The target is the cyclin-dependent kinases regulatory subunit from Paramecium.

Target sequence: MEQNLDEKMYAIDQKQKDKFPLTNQISQDFEDDTHIYRIIRLGRESVRLMQEFKWEKKLLKEEEWRRLRVYQRRGWLHYAIFEKEPYVLLFKRKITKNKRS

Starting binder: MLEVEVIIEGEKIRIEIDDEKVEKIRKGNGFKSGARFLEYLAEQAKKPDSRKLLEKLIRLKNASEAVEKIADKIDEAVKSGKKFVEVEIEAN

This is the structural model for those sequences.
């Protein structure tokens, strides 16, 4: 356990207020013929968790992005990483073919 | 405002960065990253050309690299006082 954790957490919180939203921000969905796409900007707690886990440079499996408190239906694939801002996640999901018309 | 022309797979798509955003970039609150440019496009998706550009970019295997290049070019162009910028994207 780090002895100066409270001081580090305070400094991180001040810096993160200027950089990160309070909560996860989810874009509208976009689609092509085969997939639906979604952009999620991680909020402060999710960013802190990602930094703690050191996951800034890996594509996350479902159980991993759920541990970052990203809450969405099953089937979303994290498929791209932004090098300059790894806390923005690109997701895609296959379109089901069971349309009503 | 700033006109941005993106060339992808030989297709030219032109969008406009509105005056409010241009002023923010000039004052140091630029896109700073491709992810923020992509989010801007998503907010502008009611405009057909913005939606078309977003859909072409998000499908690319090199999507993150492409949007980073566009964001950098836009921020640079605004800071240089330009009113037009052209960016060519090589699709994989």
């Amino acid at each position: 356990m780090e002895q100066n954790l409270d001081e580090k957490m305070y400094a991180i919180d001040q810096k993160q207020k200027d950089k990160f939203p309070l909560t996860n921000q989810i874009s509208q969905d976009f689609e092509d013929d085969t997939h639906i796409y979604r952009i999620i900007r991680l909020g402060r707690e999710s960013v802190r968790l990602m930094q703690e886990f050191k996951w800034e440079k890996k594509l996350l499996k479902e159980e991993e992005w759920r541990r970052l408190r990203v809450y969405q239906r099953r089937g979303w694939l994290h498929y791209a990483i932004f090098e300059k801002e790894p806390y923005v996640l690109l997701f895609k999901r296959k379109i089901t073919k069971n349309k009503r018309s | 405002m700033l006109e941005v022309e993106v060339i992808i797979e030989g297709e030219k798509i032109r969008i406009e960065i509105d005056d409010e955003k241009v002023e923010k970039i000039r004052k140091g609150n630029g896109f700073k990253s491709g992810a923020r440019f992509l989010e801007y496009l998503a907010e502008q998706a009611k405009k057909p050309d913005s939606r078309k550009l977003l859909e072409k970019l998000i499908r690319l295997k090199n999507a993150s690299e492409a949007v980073e290049k566009i964001a950098d070019k836009i921020d640079e162009a605004v800071k240089s006082g330009k009113k037009f910028v052209e960016v060519e994207i090589e699709a994989n």

All structures and binding outcomes here are computed predictions, not measurements.

The first step is Ile58Glu, in helix 3 of the binder. The starting design, our first parent, has no reliably modelled position on the target, so Ile58 has no assignable contacts. The mutation is predicted to hurt binding and is dropped. The variant cannot be placed reliably either, so contacts offer no explanation.

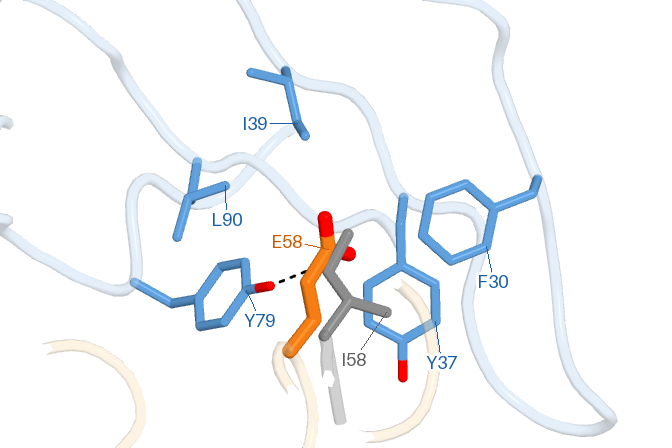
Ile58Glu with target Phe30, Tyr37, Ile39, Tyr79 and Leu90; close-ups show the old side chain gray, the new one orange and target residues blue. Only one of the repeated predictions is pictured each time, with dashes for its possible hydrogen bonds; the description keeps to bonds found in a majority of the models.

Glu39Leu replaces an acid in helix 2, likewise without assignable contacts. In the prediction, this form performs far better than the parent and takes its place. Leu39 lies against target Arg41 and Val88, suggesting that valine and the hydrocarbon stem of arginine suit a nonpolar neighbor better than a carboxylate.

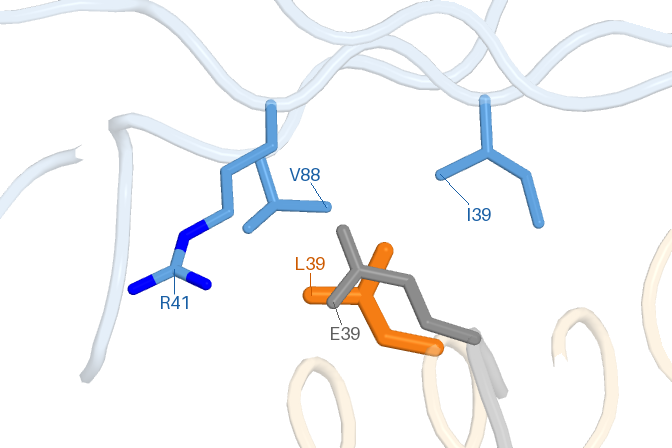
Glu39Leu with target Ile39, Arg41 and Val88.

Ala45Trp enlarges a loop residue that touches target Phe30. With this mutation, the binder is expected to bind far less strongly, so alanine stays. Tryptophan meets target Gln28 instead, probably because it cannot fit where the methyl group sat.

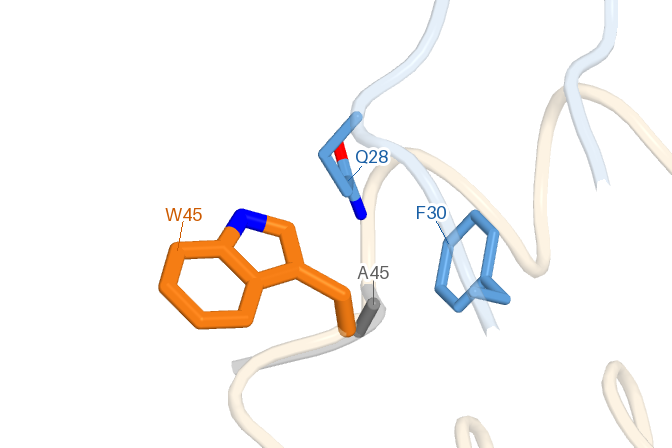
Ala45Trp with target Gln28 and Phe30.

Ala35Leu alters a helix 2 residue resting on target Phe82 and Val88. It greatly hurts predicted binding and is discarded. The binder no longer docks convincingly, which suggests there is little spare room here.

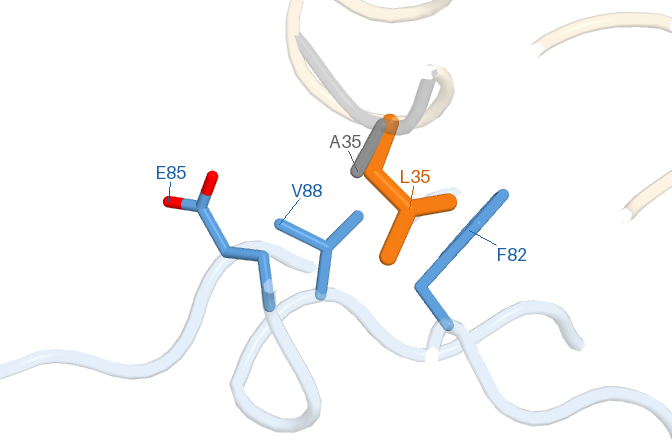
Ala35Leu laid onto the parent's pose, with target Phe82, Glu85 and Val88.

Ile58Leu moves a side-chain branch in helix 3, where isoleucine contacts target Tyr37 and Ile39 and its backbone hydrogen-bonds to Tyr79. This form performs far better in the prediction, making Glu39Leu/Ile58Leu the parent. Leucine keeps the hydrogen bond and meets target Phe30, Tyr37 and Leu90, apparently fitting this hydrophobic patch better. Elsewhere, binder Ser33 gains contact with target Lys84, and binder Ser64 bonds to the backbone of target Ile81. Binder Leu39 loses its close packing, and binder Glu68 its packing against target Lys84.

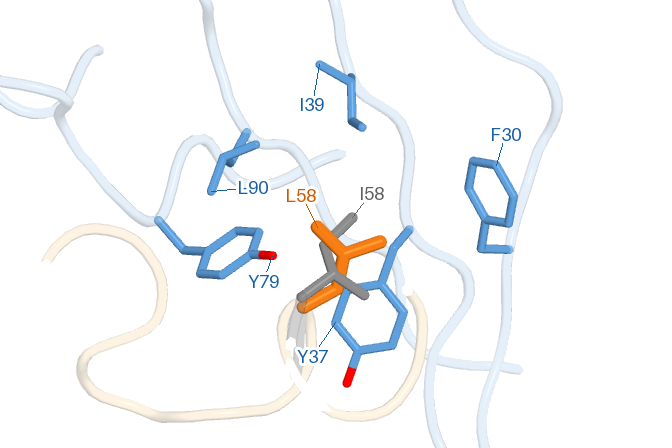
Ile58Leu with target Phe30, Tyr37, Ile39, Tyr79 and Leu90.

Val67Leu lengthens a helix 4 residue that leans on target Phe82. The resulting binder is expected to bind much more weakly, and valine is retained. No dependable binding arrangement emerges, perhaps because the extra reach crowds the aromatic ring.

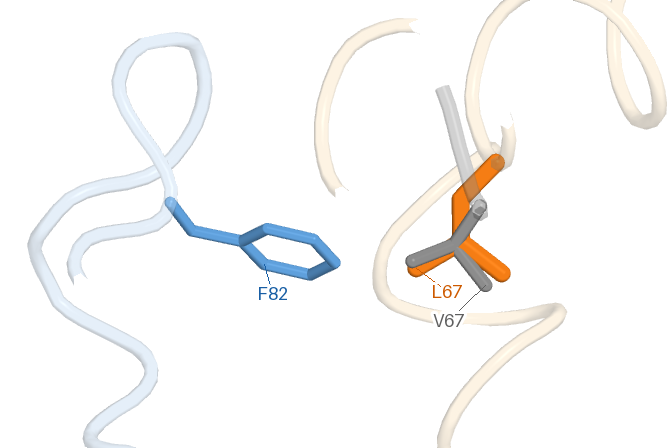
Val67Leu with target Phe82.

Arg59Thr shortens a helix 3 residue lying against target Asp32 and Tyr37. Computed binding suffers badly, so arginine stays. Threonine touches the same two residues, leaving the loss unexplained by contacts, though removing a positive charge near the aspartate may matter.

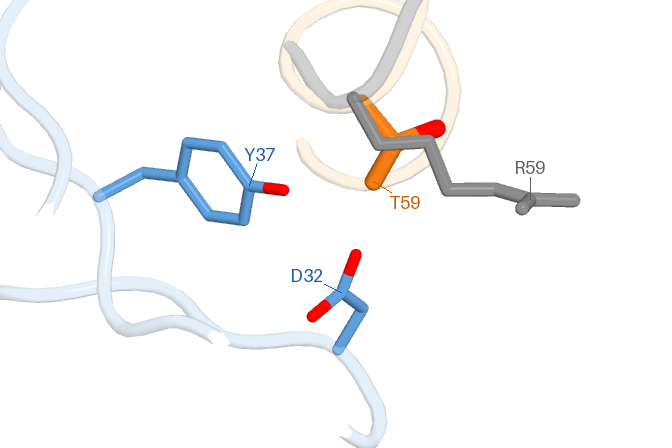
Arg59Thr with target Asp32 and Tyr37.

Leu58Glu puts an acid where leucine meets target Phe30, Tyr37 and Leu90. As modelled, this form performs far worse than the parent and is set aside. Its placement becomes uncertain, plausibly because burying a charge among nonpolar groups strips away its water without compensation.

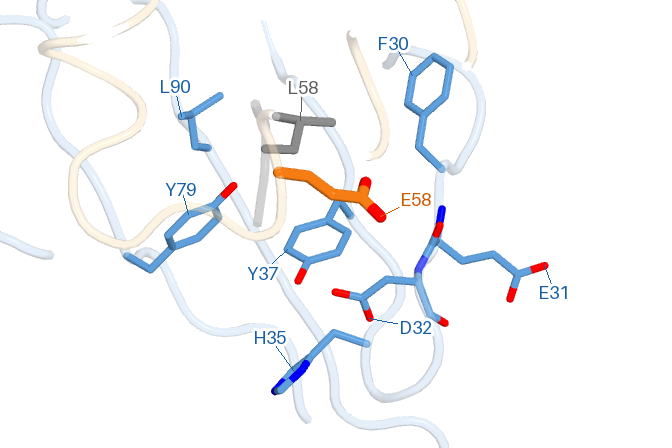
Leu58Glu laid onto the parent's pose, with target residues including Phe30, Tyr37, Tyr79 and Leu90.

Gln44Arg changes a helix 2 residue with no consistent target partner. The binder is expected to bind about as strongly as before, and the parent stands. Arginine finds no lasting partner either, which probably explains the indifference.

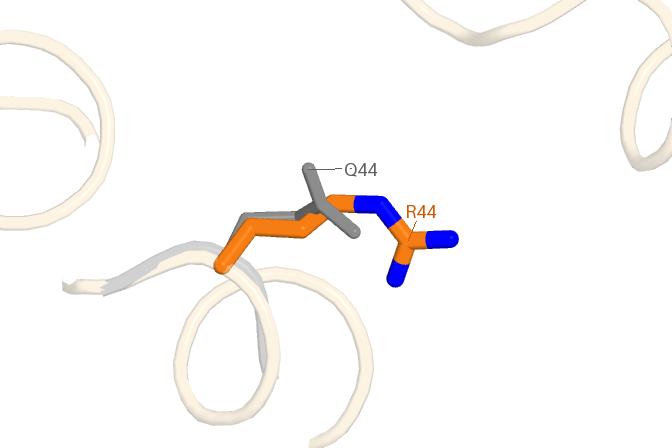
Gln44Arg, with no target residue near enough to draw.

Arg59Tyr places an aromatic ring where arginine contacts target Asp32 and Tyr37. Predicted binding falls sharply, and the mutation is dropped. The complex cannot be modelled with confidence. Since both threonine and tyrosine fare poorly, arginine's charge or flexible reach seems important.

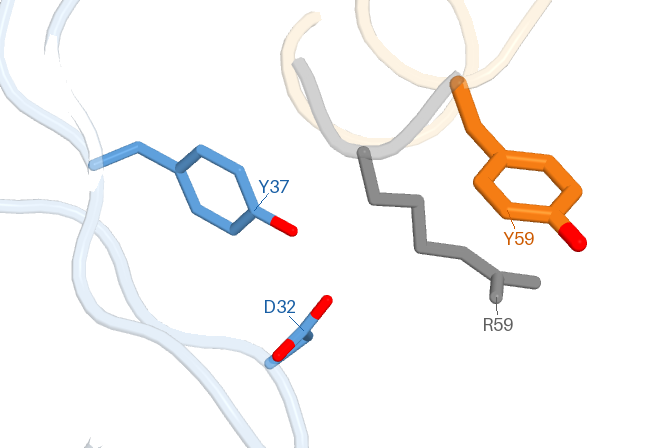
Arg59Tyr with target Asp32 and Tyr37.

Ser33His changes a loop residue that touches target Lys84 and hydrogen-bonds to Glu85. This form is predicted to perform far worse than the parent, so serine remains. Histidine keeps the lysine contact but loses the hydrogen bond, which the small hydroxyl is presumably better placed to make.

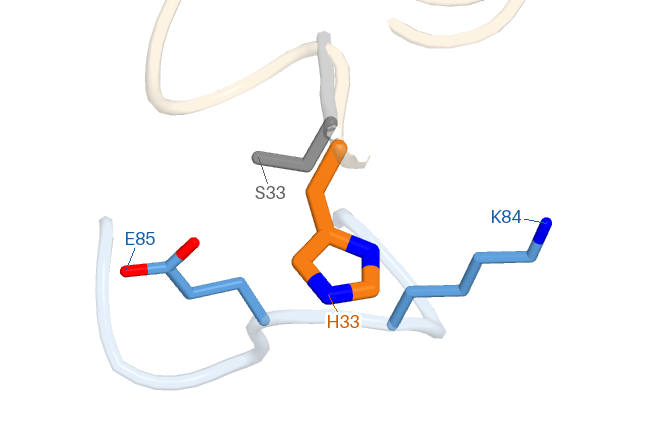
Ser33His with target Lys84 and Glu85.

The next step is Ser64Ile in helix 4, where serine touches target Phe82 and hydrogen-bonds to the backbone of Ile81. The binder is expected to bind more strongly, and Glu39Leu/Ile58Leu/Ser64Ile becomes the parent. Isoleucine covers target Ala80, Ile81 and Phe82, while binder Glu55 gains a hydrogen bond to the backbone of target Glu31. The broader nonpolar contact likely helps outweigh the loss of serine's bond.

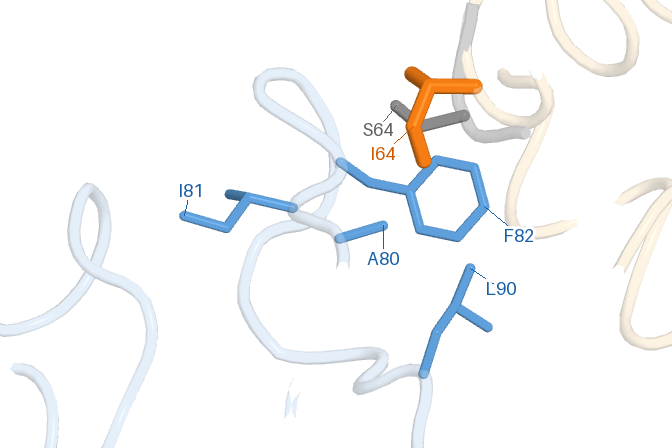
Ser64Ile with target Ala80, Ile81, Phe82 and Leu90.

Ile64Leu substitutes an isomer for the residue spanning target Ala80, Ile81 and Phe82. It greatly hurts computed binding and is not kept. Leucine misses target Ile81, suggesting that isoleucine's branch near the backbone fills space that leucine leaves open.

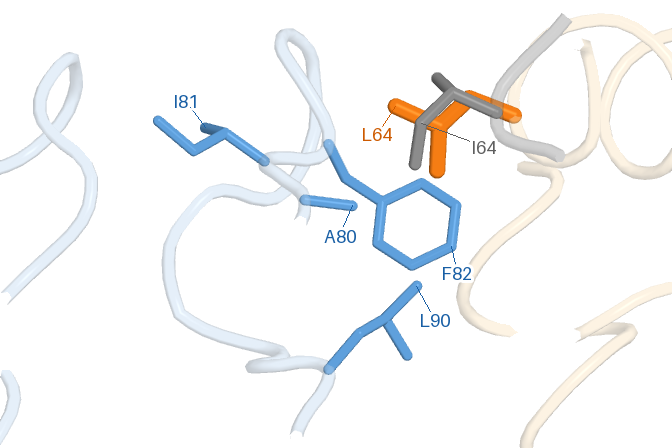
Ile64Leu with target Ala80, Ile81, Phe82 and Leu90.

Leu39Met revisits helix 2, where leucine now only grazes target Ile39, Arg41 and Val88. In the prediction, this form performs on a par with the parent, which is retained. Methionine restores packing against target Arg41 and Val88 without evident benefit, so the earlier gain here may owe more to removing glutamate than to a close fit.

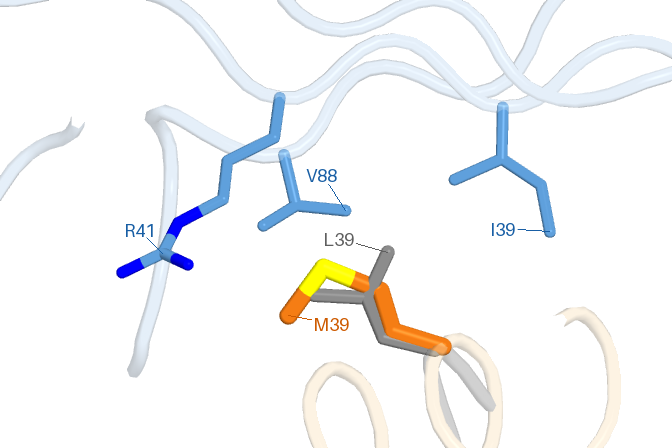
Leu39Met with target Ile39, Arg41 and Val88.

Ala35Leu is now applied to the current parent, whose alanine contacts target Phe82, Glu85 and Val88. The binder is again expected to bind far less strongly, and alanine stays. Reliable docking is lost once more, so the intervening mutations appear to have opened no extra space.

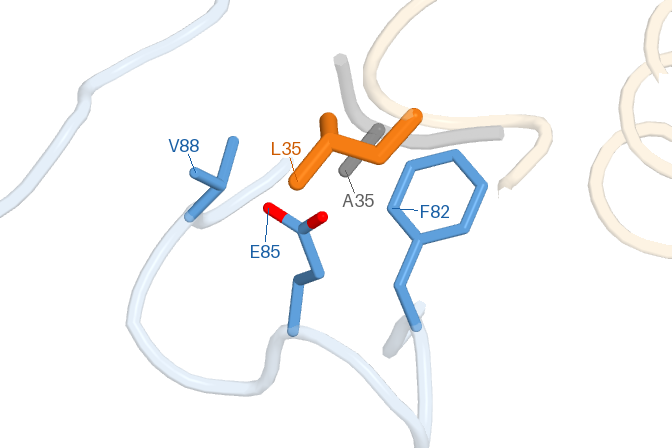
Ala35Leu with target Phe82, Glu85 and Val88.

Ala35Arg brings a long, positive side chain to the same site beside target Phe82, Glu85 and Val88. It severely hurts predicted binding and is discarded. No trustworthy arrangement results. Although arginine could in principle pair with the glutamate, size probably dominates, as with leucine.

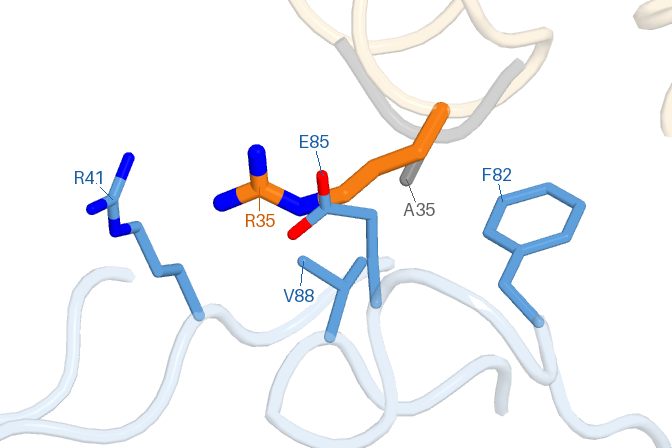
Ala35Arg with target Arg41, Phe82, Glu85 and Val88.

Ala42Met extends a helix 2 residue that sits against target Phe30. As modelled, this form performs far worse than the parent and is rejected. Methionine contacts target Ile39 instead, as does binder Leu39. Binder Arg51 trades hydrogen bonds with target Gln28 and the Asp29 backbone for one with the Glu31 backbone, to which binder Glu55 no longer bonds. Binder Arg59 gains a salt bridge to target Asp32, but this apparently cannot repay the disturbance along the target's loop.

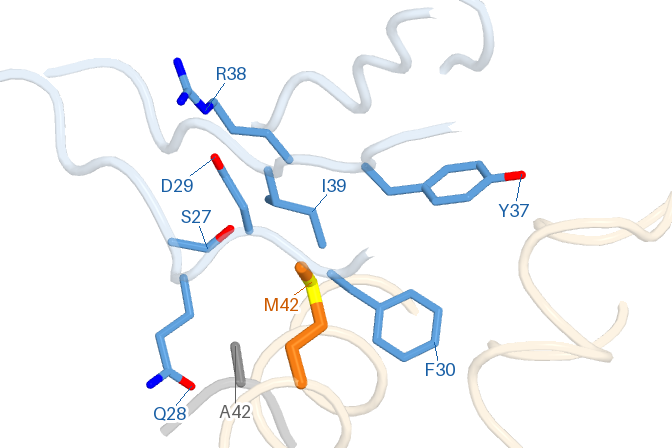
Ala42Met with target residues including Gln28, Asp29, Phe30 and Ile39.

Leu38Met changes a helix 2 residue nestled against target Ile39, Phe82 and Leu90. The binder is expected to bind about as strongly, so the parent is unchanged. Methionine keeps these partners, and binder Leu54 gains contact with target Ile39. The site seems to accept either of these similarly sized nonpolar residues.

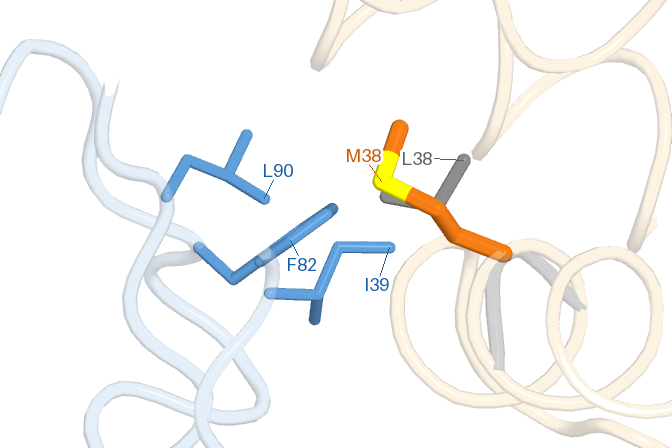
Leu38Met with target Ile39, Phe82 and Leu90.

Leu58Ile restores the original residue where leucine now touches target Phe30, Tyr37 and Ile39. Predicted binding drops steeply, and leucine stays. Isoleucine preserves the backbone bond to target Tyr79 but misses Phe30, while binder Leu38 loses target Leu90. This supports the inference that leucine's advantage lies partly in reaching the phenylalanine.

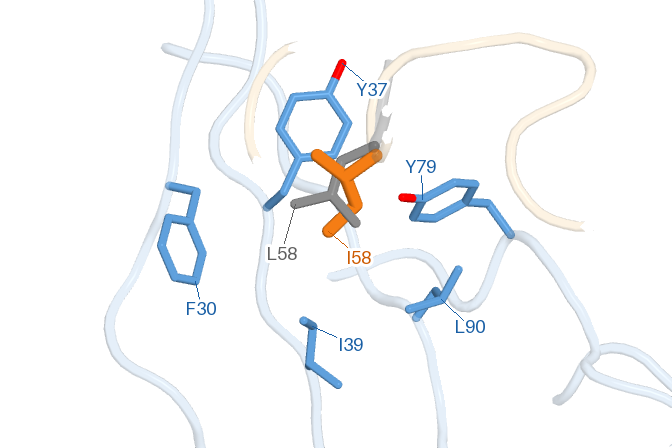
Leu58Ile with target Phe30, Tyr37, Ile39, Tyr79 and Leu90.

The best design overall is Glu39Leu/Ile58Leu/Ser64Ile, which has a confidently modelled interface and is predicted to bind far better than the start.

Final binder: MLEVEVIIEGEKIRIEIDDEKVEKIRKGNGFKSGARFLLYLAEQAKKPDSRKLLEKLLRLKNAIEAVEKIADKIDEAVKSGKKFVEVEIEAN

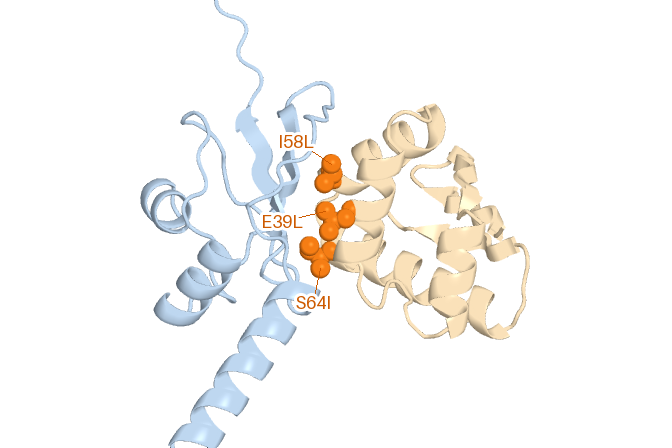
The final complex, with the target pale blue, the binder pale orange and side chains that differ from the start as orange spheres.

For this target, the predictions favor closely fitted nonpolar side chains around its Phe30 and Phe82. Binder position 58 prefers leucine, reaching target Phe30, Tyr37 and Ile39, whereas position 64 prefers isoleucine along target Ala80, Ile81 and Phe82. Swapping isomers at either site is costly. Leucine or methionine serves at binder positions 38 and 39, while the smaller residues are favored at Ala35, Ala42, Ala45 and Val67.

Around this core, the predictions favor keeping binder Arg59 near target Asp32 and binder Ser33 near target Glu85. The final model also has salt bridges from binder Arg36 and Glu68 to target Glu85 and Lys84, respectively, and hydrogen bonds from binder Arg51 and Glu55 to the target's Phe30 loop, though no step tests these directly. The predictions argue against glutamate at binder positions 39 and 58, and against added bulk at 33, 35, 42, 45 and 67, where small side chains already meet the target.